Nanobody variants against the addiction module toxin RelE

The nanobody covered a largely helical surface of the bacterial addiction module toxin RelE, together with adjoining strands. A tyrosine and several leucines formed a hydrophobic patch there, bordered by polar and charged side chains. All structures and binding effects described here were computed, and none was measured.

Target sequence: MQCTLRYTSHALKDLEQLDKKMTKRILDKLDWFVAQVQPLSFAKKLKNSDLGTYRFRVGDYRILFDIEENTSKVSILMILRIKHRKEAYGL

Starting nanobody sequence: EVQLVESGGGLVQPGGSLTLSCAASGFTVSSYFMAWYRQAPGKKRELVAFILNNGVTYYMDSVKGRFTISRDNAKNSVYLQMNSLRAEDTAVYYCAAHDYSTILTSWGQGTLVTVSS

The predicted pose of the binder on its target:
């Protein structure tokens, strides 16, 4: 599965509010996830959530995303939110 | 109204360098999340780099160590310094401004970079 990352404005604002070390750690780990043969093997599919279809986990943070297919063979992983586990209860 | 104008594209040999500029009007670049994207023929527009207001920069893996994004608030501009260019860097490069408050992304018209011997 070939994927490229994109970030919503909401996700960029979430990242901006973190300290610089955590922001960089999350960005680097997301690049690592999408570079894997099966990126979704590292994700949890969320049930009954309006916050997104999937989540990755990086330390105490949950990264919520959707997958967008188009006419090309490359899927878009659209990063929607970055939430601390305290704010991401059940995610 | 938000306007973004890219410049600095052109034809360059492999291993060469170019500096792309993005001049903004109708907003202050420090109030937005600024990014560079590129789109090669027949491919998706892909994120190349962004700069956050907290000073963190991001680069896609294939350009790390070769490209540098920067911001000049006095000139209300964002730049992409591209070094050690490769044929696979050939694309139309777009400047983008991400507005959190309206959830809108504003795009420039693009500037073509061609890396060919």
């Amino acid at each position: 599965m070939q994927c490229t990352l994109r970030y919503t404005s909401h996700a960029l604002k979430d990242l901006e509010q973190l300290d610089k070390k955590m922001t960089k750690r999350i960005l680097d780990k997301l690049d690592w996830f999408v570079a894997q043969v099966q990126p979704l093997s590292f994700a949890k599919k969320l049930k009954n959530s309006d916050l997104g279809t999937y989540r990755f986990r990086v330390g105490d943070y949950r990264i919520l995303f959707d997958i967008e297919e188009n006419t090309s063979k490359v899927s878009i992983l659209m990063i929607l939110r970055i939430k601390h586990r305290k704010e991401a209860y059940g995610l | 109204e938000v306007q973004l104008v890219e410049s600095g594209g052109g034809l360059v040999q492999p291993g060469g360098s170019l500096t792309l500029s993005c001049a903004a009007s109708g907003f202050t670049v420090s109030s937005y999340f600024m990014a560079w994207y590129r789109q090669a023929p027949g491919k998706k527009r892909e994120l190349v780099a962004f700069i956050l207001n907290n000073g963190v920069t991001y680069y896609m893996d294939s350009v790390k160590g070769r490209f540098t994004i920067s911001r000049d608030n006095a000139k209300n501009s964002v730049y992409l310094q591209m070094n050690s260019l490769r044929a696979e860097d050939t694309a139309v490069y777009y400047c983008a401004a991400h507005d959190y408050s309206t959830i809108l992304t504003s795009w420039g018209q693009g500037t073509l970079v061609t890396v060919s011997s």

The hydrophobic patch comprised RelE Y7, L12, L15 and L27, with S9, K13, E16, K20 and D31 around it. Each candidate was built on the best design up to that point, called the reference, and compared with it. The starting nanobody was the first reference.

(1) F50R, in CDR2, sharply decreased predicted affinity. The phenylalanine had rested against RelE Y7, L12 and L27, whereas the mutant could not be placed reliably on the target. A charged side chain was probably costly to bury in this hydrophobic patch. The reference was retained.

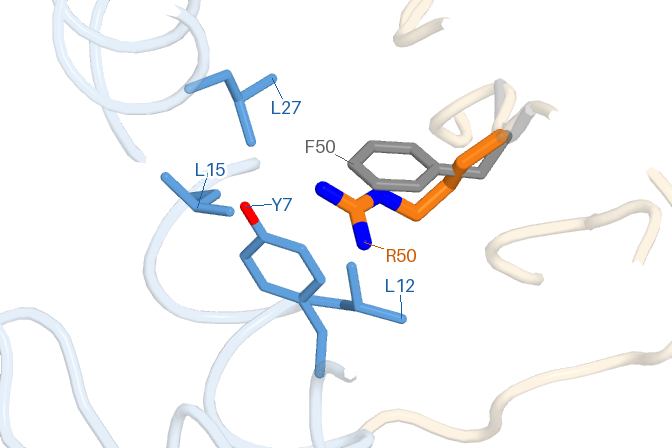
F50R overlaid on the earlier design's pose near RelE Y7, L12, L15 and L27, with the old side chain gray, the new one orange and target residues blue. Here and below, any dashes link polar atoms that lie close in one sampled model; the text goes by what most predictions agree on, which may be fewer bonds.

(2) F33L, in CDR1, was predicted to destabilize the complex severely and was dropped. F33 had lain across RelE L12, K13 and E16. Leucine preserved hydrophobicity but gave no dependable binding geometry, which suggested that a nonpolar side chain was not sufficient here.

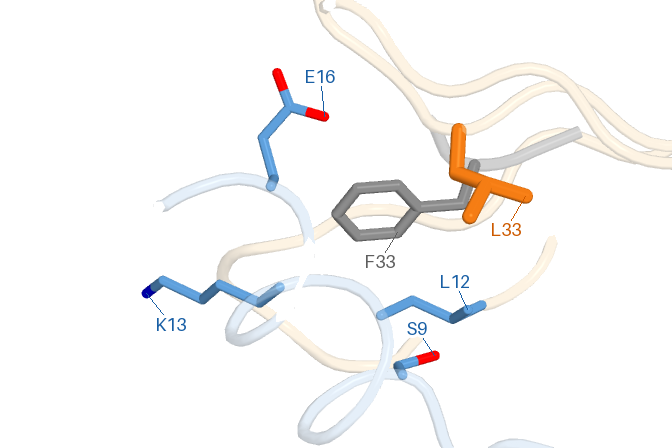
F33L beside RelE S9, L12, K13 and E16.

(3) With F50M, predicted affinity fell steeply, and the reference stood. No reliable complex emerged to show whether methionine reached RelE Y7, L12 and L27. Taken with the arginine result, this suggested that the patch favored the broad, rigid ring over a flexible chain, even an uncharged one.

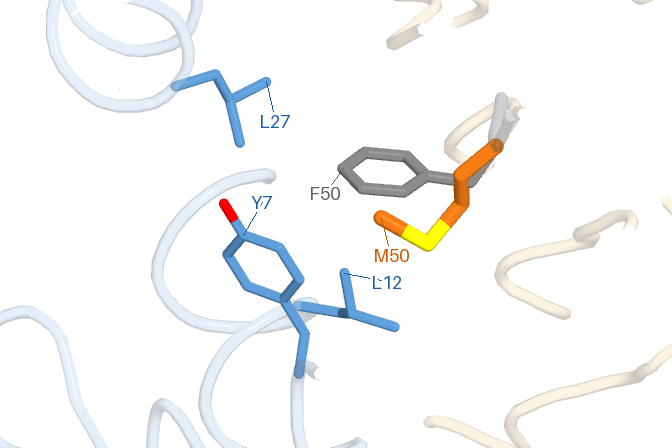
F50M superimposed on the earlier design's pose, with RelE Y7, L12 and L27.

(4) N54D in CDR2 and Y100E in CDR3 together greatly decreased predicted affinity, and neither was kept. N54 had hydrogen-bonded to the backbone of RelE E16 and, through its own backbone, to K20, while Y100 had leaned on RelE K13. The candidate's placement was uncertain. An acid near E16 may have been repelled, but the two mutations could not be judged separately.

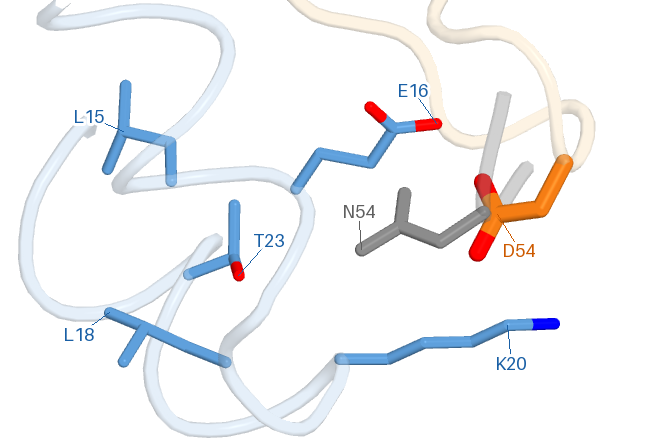
N54D laid onto the earlier design's pose, near RelE L15, E16, L18, K20 and T23.

(5) The CDR2 pair L52N and Y58P was predicted to destabilize the complex strongly and was discarded. L52 had contacted RelE L12 and L15, and Y58 had covered RelE L27 while hydrogen-bonding to D31. No clear binding mode remained. Lost hydrophobic contact, the missing hydroxyl or proline's backbone constraint could each have contributed.

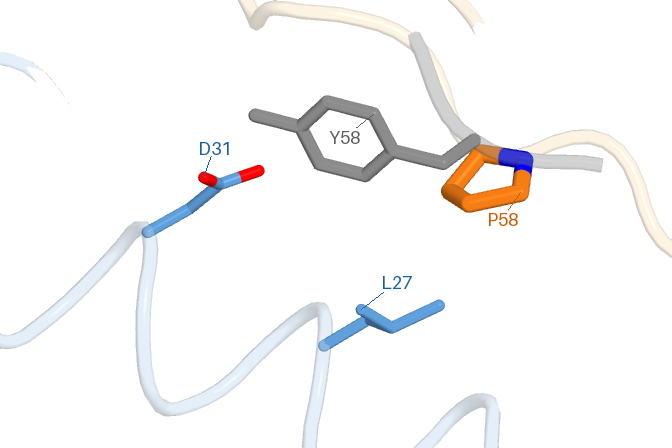
Y58P overlaid on the earlier design's pose, with RelE L27 and D31.

(6) I103T, in CDR3, left predicted affinity essentially unchanged, so the reference stayed. Isoleucine and threonine both only grazed RelE S9 and H10. Exchanging one beta-branched residue for another apparently mattered little where direct contact was so slight.

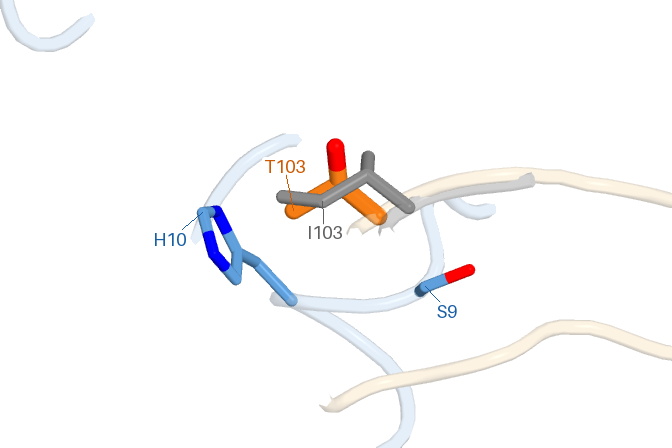
I103T next to RelE S9 and H10.

(7) Y100D had little effect on the predicted stability of the complex and was not adopted. Tyrosine had packed against RelE K13, whereas aspartate made only marginal contact with S9 and K13. The ring therefore appeared dispensable, and an acid near the lysine brought no evident net gain.

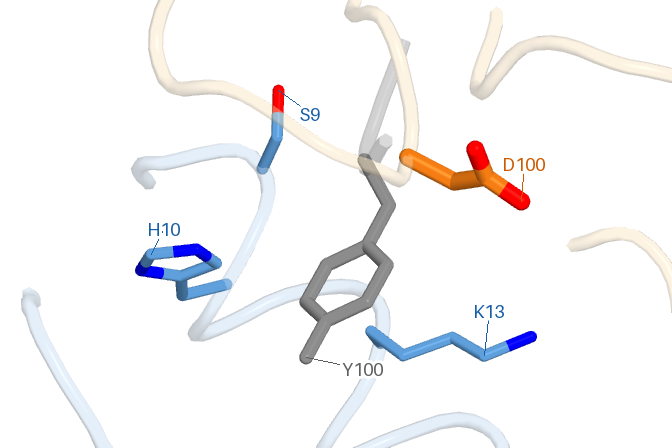
Y100D with RelE S9, H10 and K13.

(8) Combining N53L and V56D in CDR2 produced a large decrease in predicted affinity, and both were dropped. N53 had hydrogen-bonded to RelE E16, and V56 had sat against RelE K20 and T23. The candidate had no trustworthy bound model. Leucine could not supply that side-chain bond, and aspartate put charge into a packing contact, so either might have been responsible.

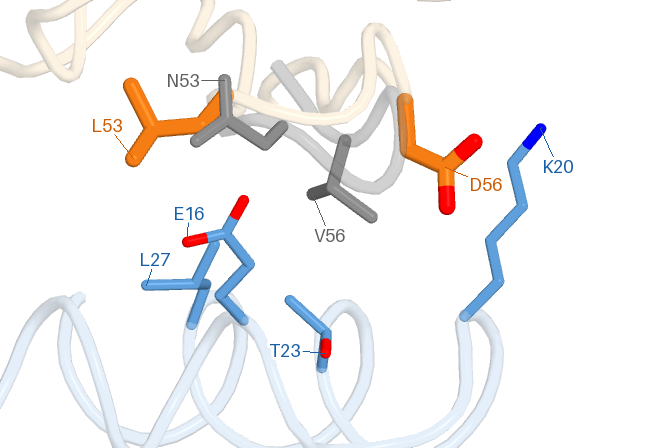
N53L and V56D alongside RelE E16, K20, T23 and L27.

(9) F33M was predicted to destabilize the complex greatly, leaving the reference in place. The ring's contacts with RelE L12, K13 and E16 gave way to an unresolved arrangement. Methionine, though more flexible than leucine, was no more successful as a hydrophobic substitute.

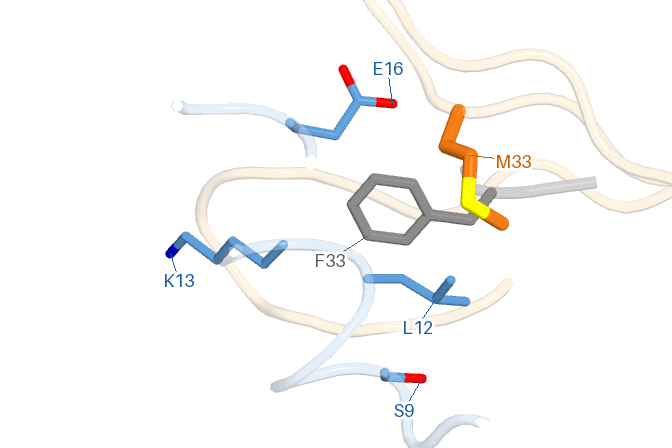
F33M near RelE S9, L12, K13 and E16.

(10) N54E markedly decreased predicted affinity and was rejected. The asparagine's hydrogen bond to the backbone of RelE E16 had no counterpart that could be modelled with confidence. Both acids tried at this position lacked the amide's hydrogen-bond donor and brought negative charge toward E16, a plausible shared liability.

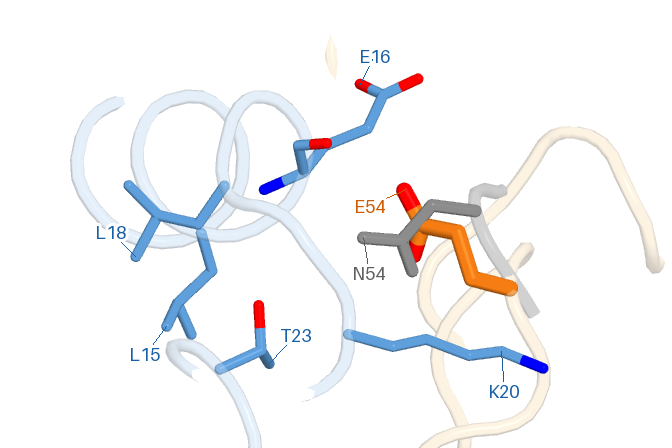
N54E among RelE L15, E16, L18, K20 and T23.

(11) For N53K, predicted affinity decreased, and the reference was kept. Lysine might in principle have replaced the hydrogen bond to RelE E16 with a salt bridge, but no well-defined complex supported this. A complementary charge alone did not appear sufficient.

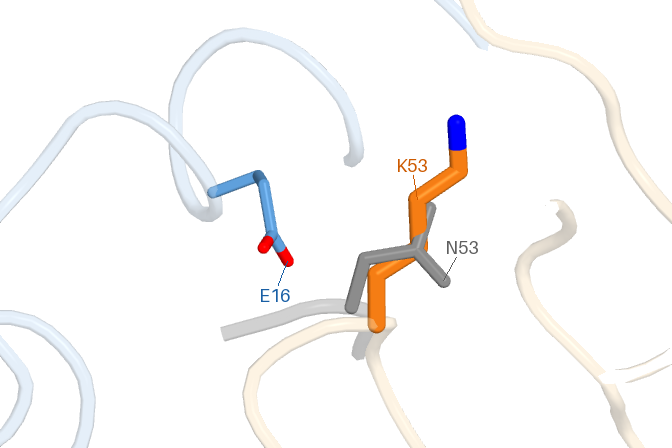
N53K beside RelE E16.

(12) I103G greatly increased predicted affinity, and this candidate became the reference. Glycine, like isoleucine, scarcely reached RelE S9 and H10, so its own contacts did not explain the gain. Elsewhere, nanobody H98 acquired a hydrogen bond to RelE S9, while nanobody L52 and N54 gained packing against RelE E16 and K20, respectively. Since threonine had been neutral, removing the branched side chain or freeing the backbone may have let the nanobody settle more closely.

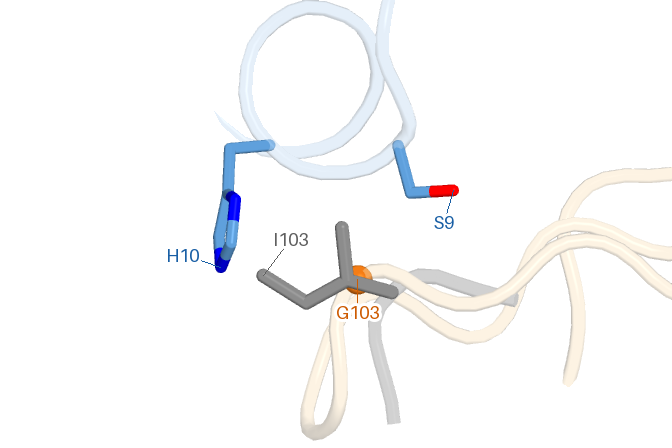
I103G with RelE S9 and H10.

(13) Y58A together with Y100Q was predicted to destabilize the complex severely, and neither was carried forward. In the new reference, Y58 engaged RelE L27 and D31, while Y100 contacted RelE S9 and K13 and made a backbone hydrogen bond to H10. The candidate could not be positioned with confidence. Given the earlier tolerance of Y100D, truncation of Y58 was the likelier cause, although it was not isolated.

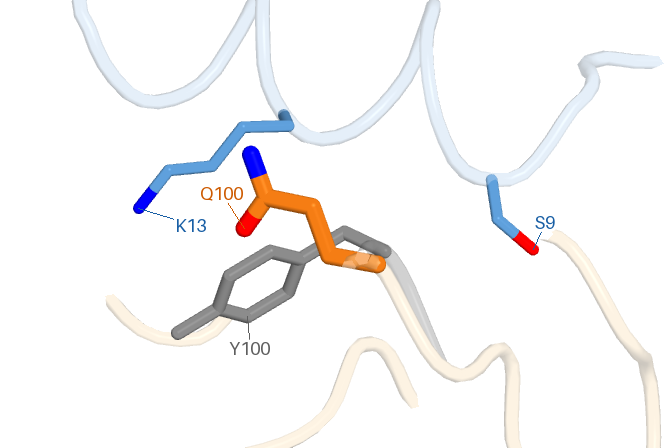
Y100Q superimposed on the earlier design's pose, near RelE S9 and K13.

(14) With Y58F, predicted affinity dropped sharply, and tyrosine was retained. Phenylalanine kept the ring that had lain against RelE L27 and D31 but lacked the hydroxyl that bonded to D31. The absence of a reliable complex after so small a change pointed to that hydrogen bond as an important anchor.

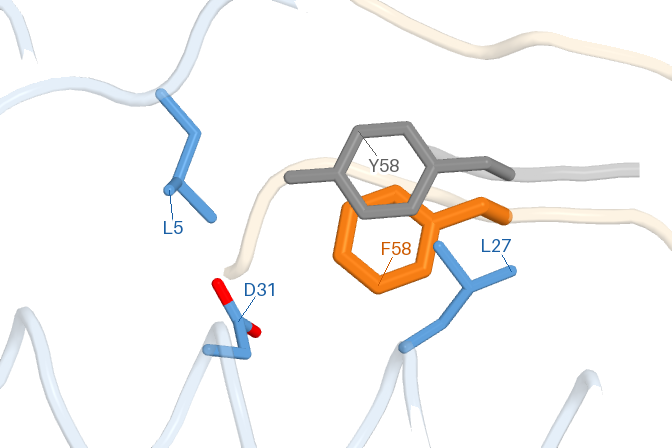
Y58F alongside RelE L5, L27 and D31.

(15) Y100S was predicted to stabilize the complex and joined I103G in the reference. Serine kept contact with RelE K13, although this model lacked the packing against S9 and the backbone bond to H10. A small polar residue may have fitted the glycine-containing loop more easily, but the contacts did not account for the improvement.

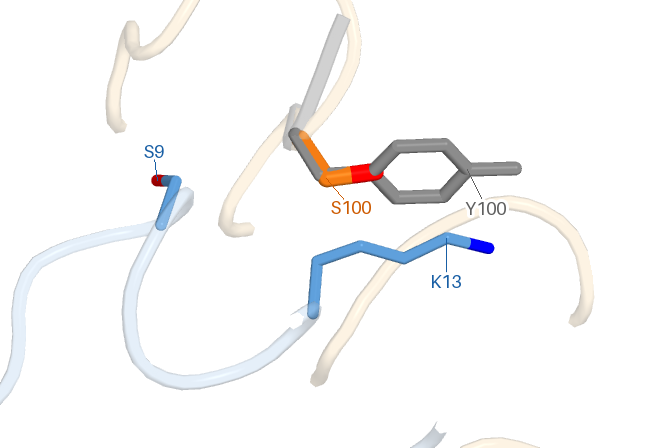
Y100S next to RelE S9 and K13.

(16) H98F, in CDR3, caused a large decrease in predicted affinity and was set aside. Histidine had hydrogen-bonded to RelE S9 and packed against S9 and L12, whereas phenylalanine retained only the S9 packing. A new backbone bond from nanobody R45 to RelE R6 and contact between nanobody V56 and RelE T23 did not compensate. The site appeared to favor a ring able to form a hydrogen bond.

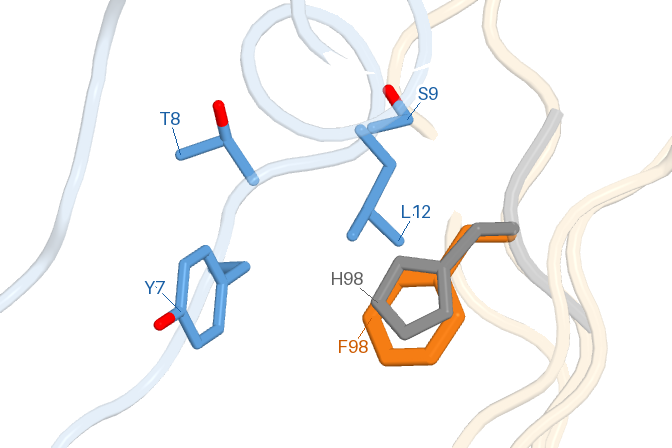
H98F near RelE Y7, T8, S9 and L12.

(17) F33N combined with N53R increased predicted affinity, and both entered the reference. N33 still touched RelE L12 but gave up K13 and E16, while R53 packed against E16 and formed a salt bridge with it. Nanobody R45 also gained a backbone hydrogen bond to RelE R6, and nanobody T105 bonded to RelE S9. The smaller residue at position 33 may have made room for arginine to reach E16, which would fit the poorer result for lysine while F33 was present. Neither mutation was tested alone, so the gain belonged to the pair.

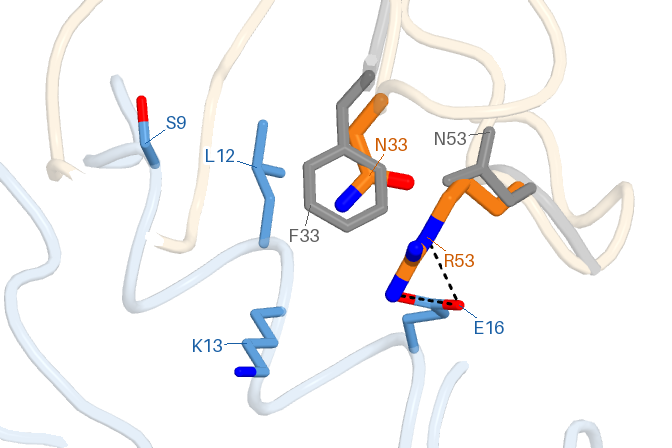
F33N and N53R with RelE S9, L12, K13 and E16.

(18) H98L was predicted to destabilize the complex strongly and was not kept. Leucine preserved packing against RelE S9 and L12 but lost the hydrogen bond to S9. The contacts of nanobody R45, N54 and T105 with RelE R6, K20 and S9, respectively, also disappeared. Both nonpolar replacements thus suggested that histidine's hydrogen bond helped to position the wider interface.

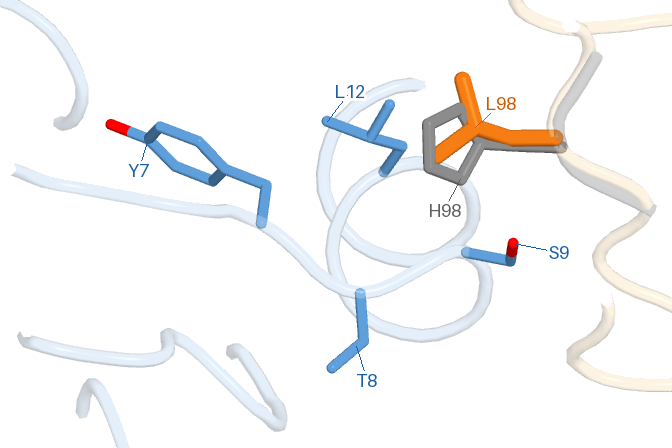
H98L beside RelE Y7, T8, S9 and L12.

The best design overall was candidate 17, which carried F33N, N53R, Y100S and I103G. Its predicted affinity was far higher than that of the starting nanobody, and its interface was modelled with confidence.

Final nanobody sequence: EVQLVESGGGLVQPGGSLTLSCAASGFTVSSYNMAWYRQAPGKKRELVAFILRNGVTYYMDSVKGRFTISRDNAKNSVYLQMNSLRAEDTAVYYCAAHDSSTGLTSWGQGTLVTVSS

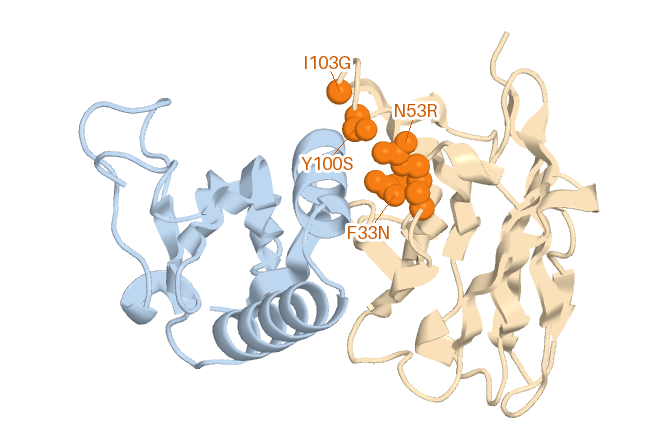
The whole final complex, with RelE pale blue, the nanobody pale orange and the side chains that differ from the start as orange spheres.

The predictions favored a binder that covered RelE's hydrophobic patch and made specific polar contacts around it. Nanobody F50 supplied an aromatic ring against RelE Y7, L12 and L27, flanked by the binder's L47 and L52. Three nanobody side chains appeared to serve as hydrogen-bonding anchors: the Y58 hydroxyl to RelE D31, the N54 amide to the backbone of RelE E16, and the H98 imidazole to RelE S9. The framework added a salt bridge from K64 to RelE D31 and contacts from Y37 and R45 to RelE R6, although these positions were not varied.

In CDR3, the predictions preferred glycine at position 103 and, alongside it, serine at 100. Near RelE E16, they favored arginine at binder position 53 paired with asparagine at 33. They disfavored arginine or methionine at 50, an acid at 54, loss of the hydroxyl at 58 and nonpolar residues at 98, as well as leucine or methionine at 33 and lysine at 53 when introduced singly.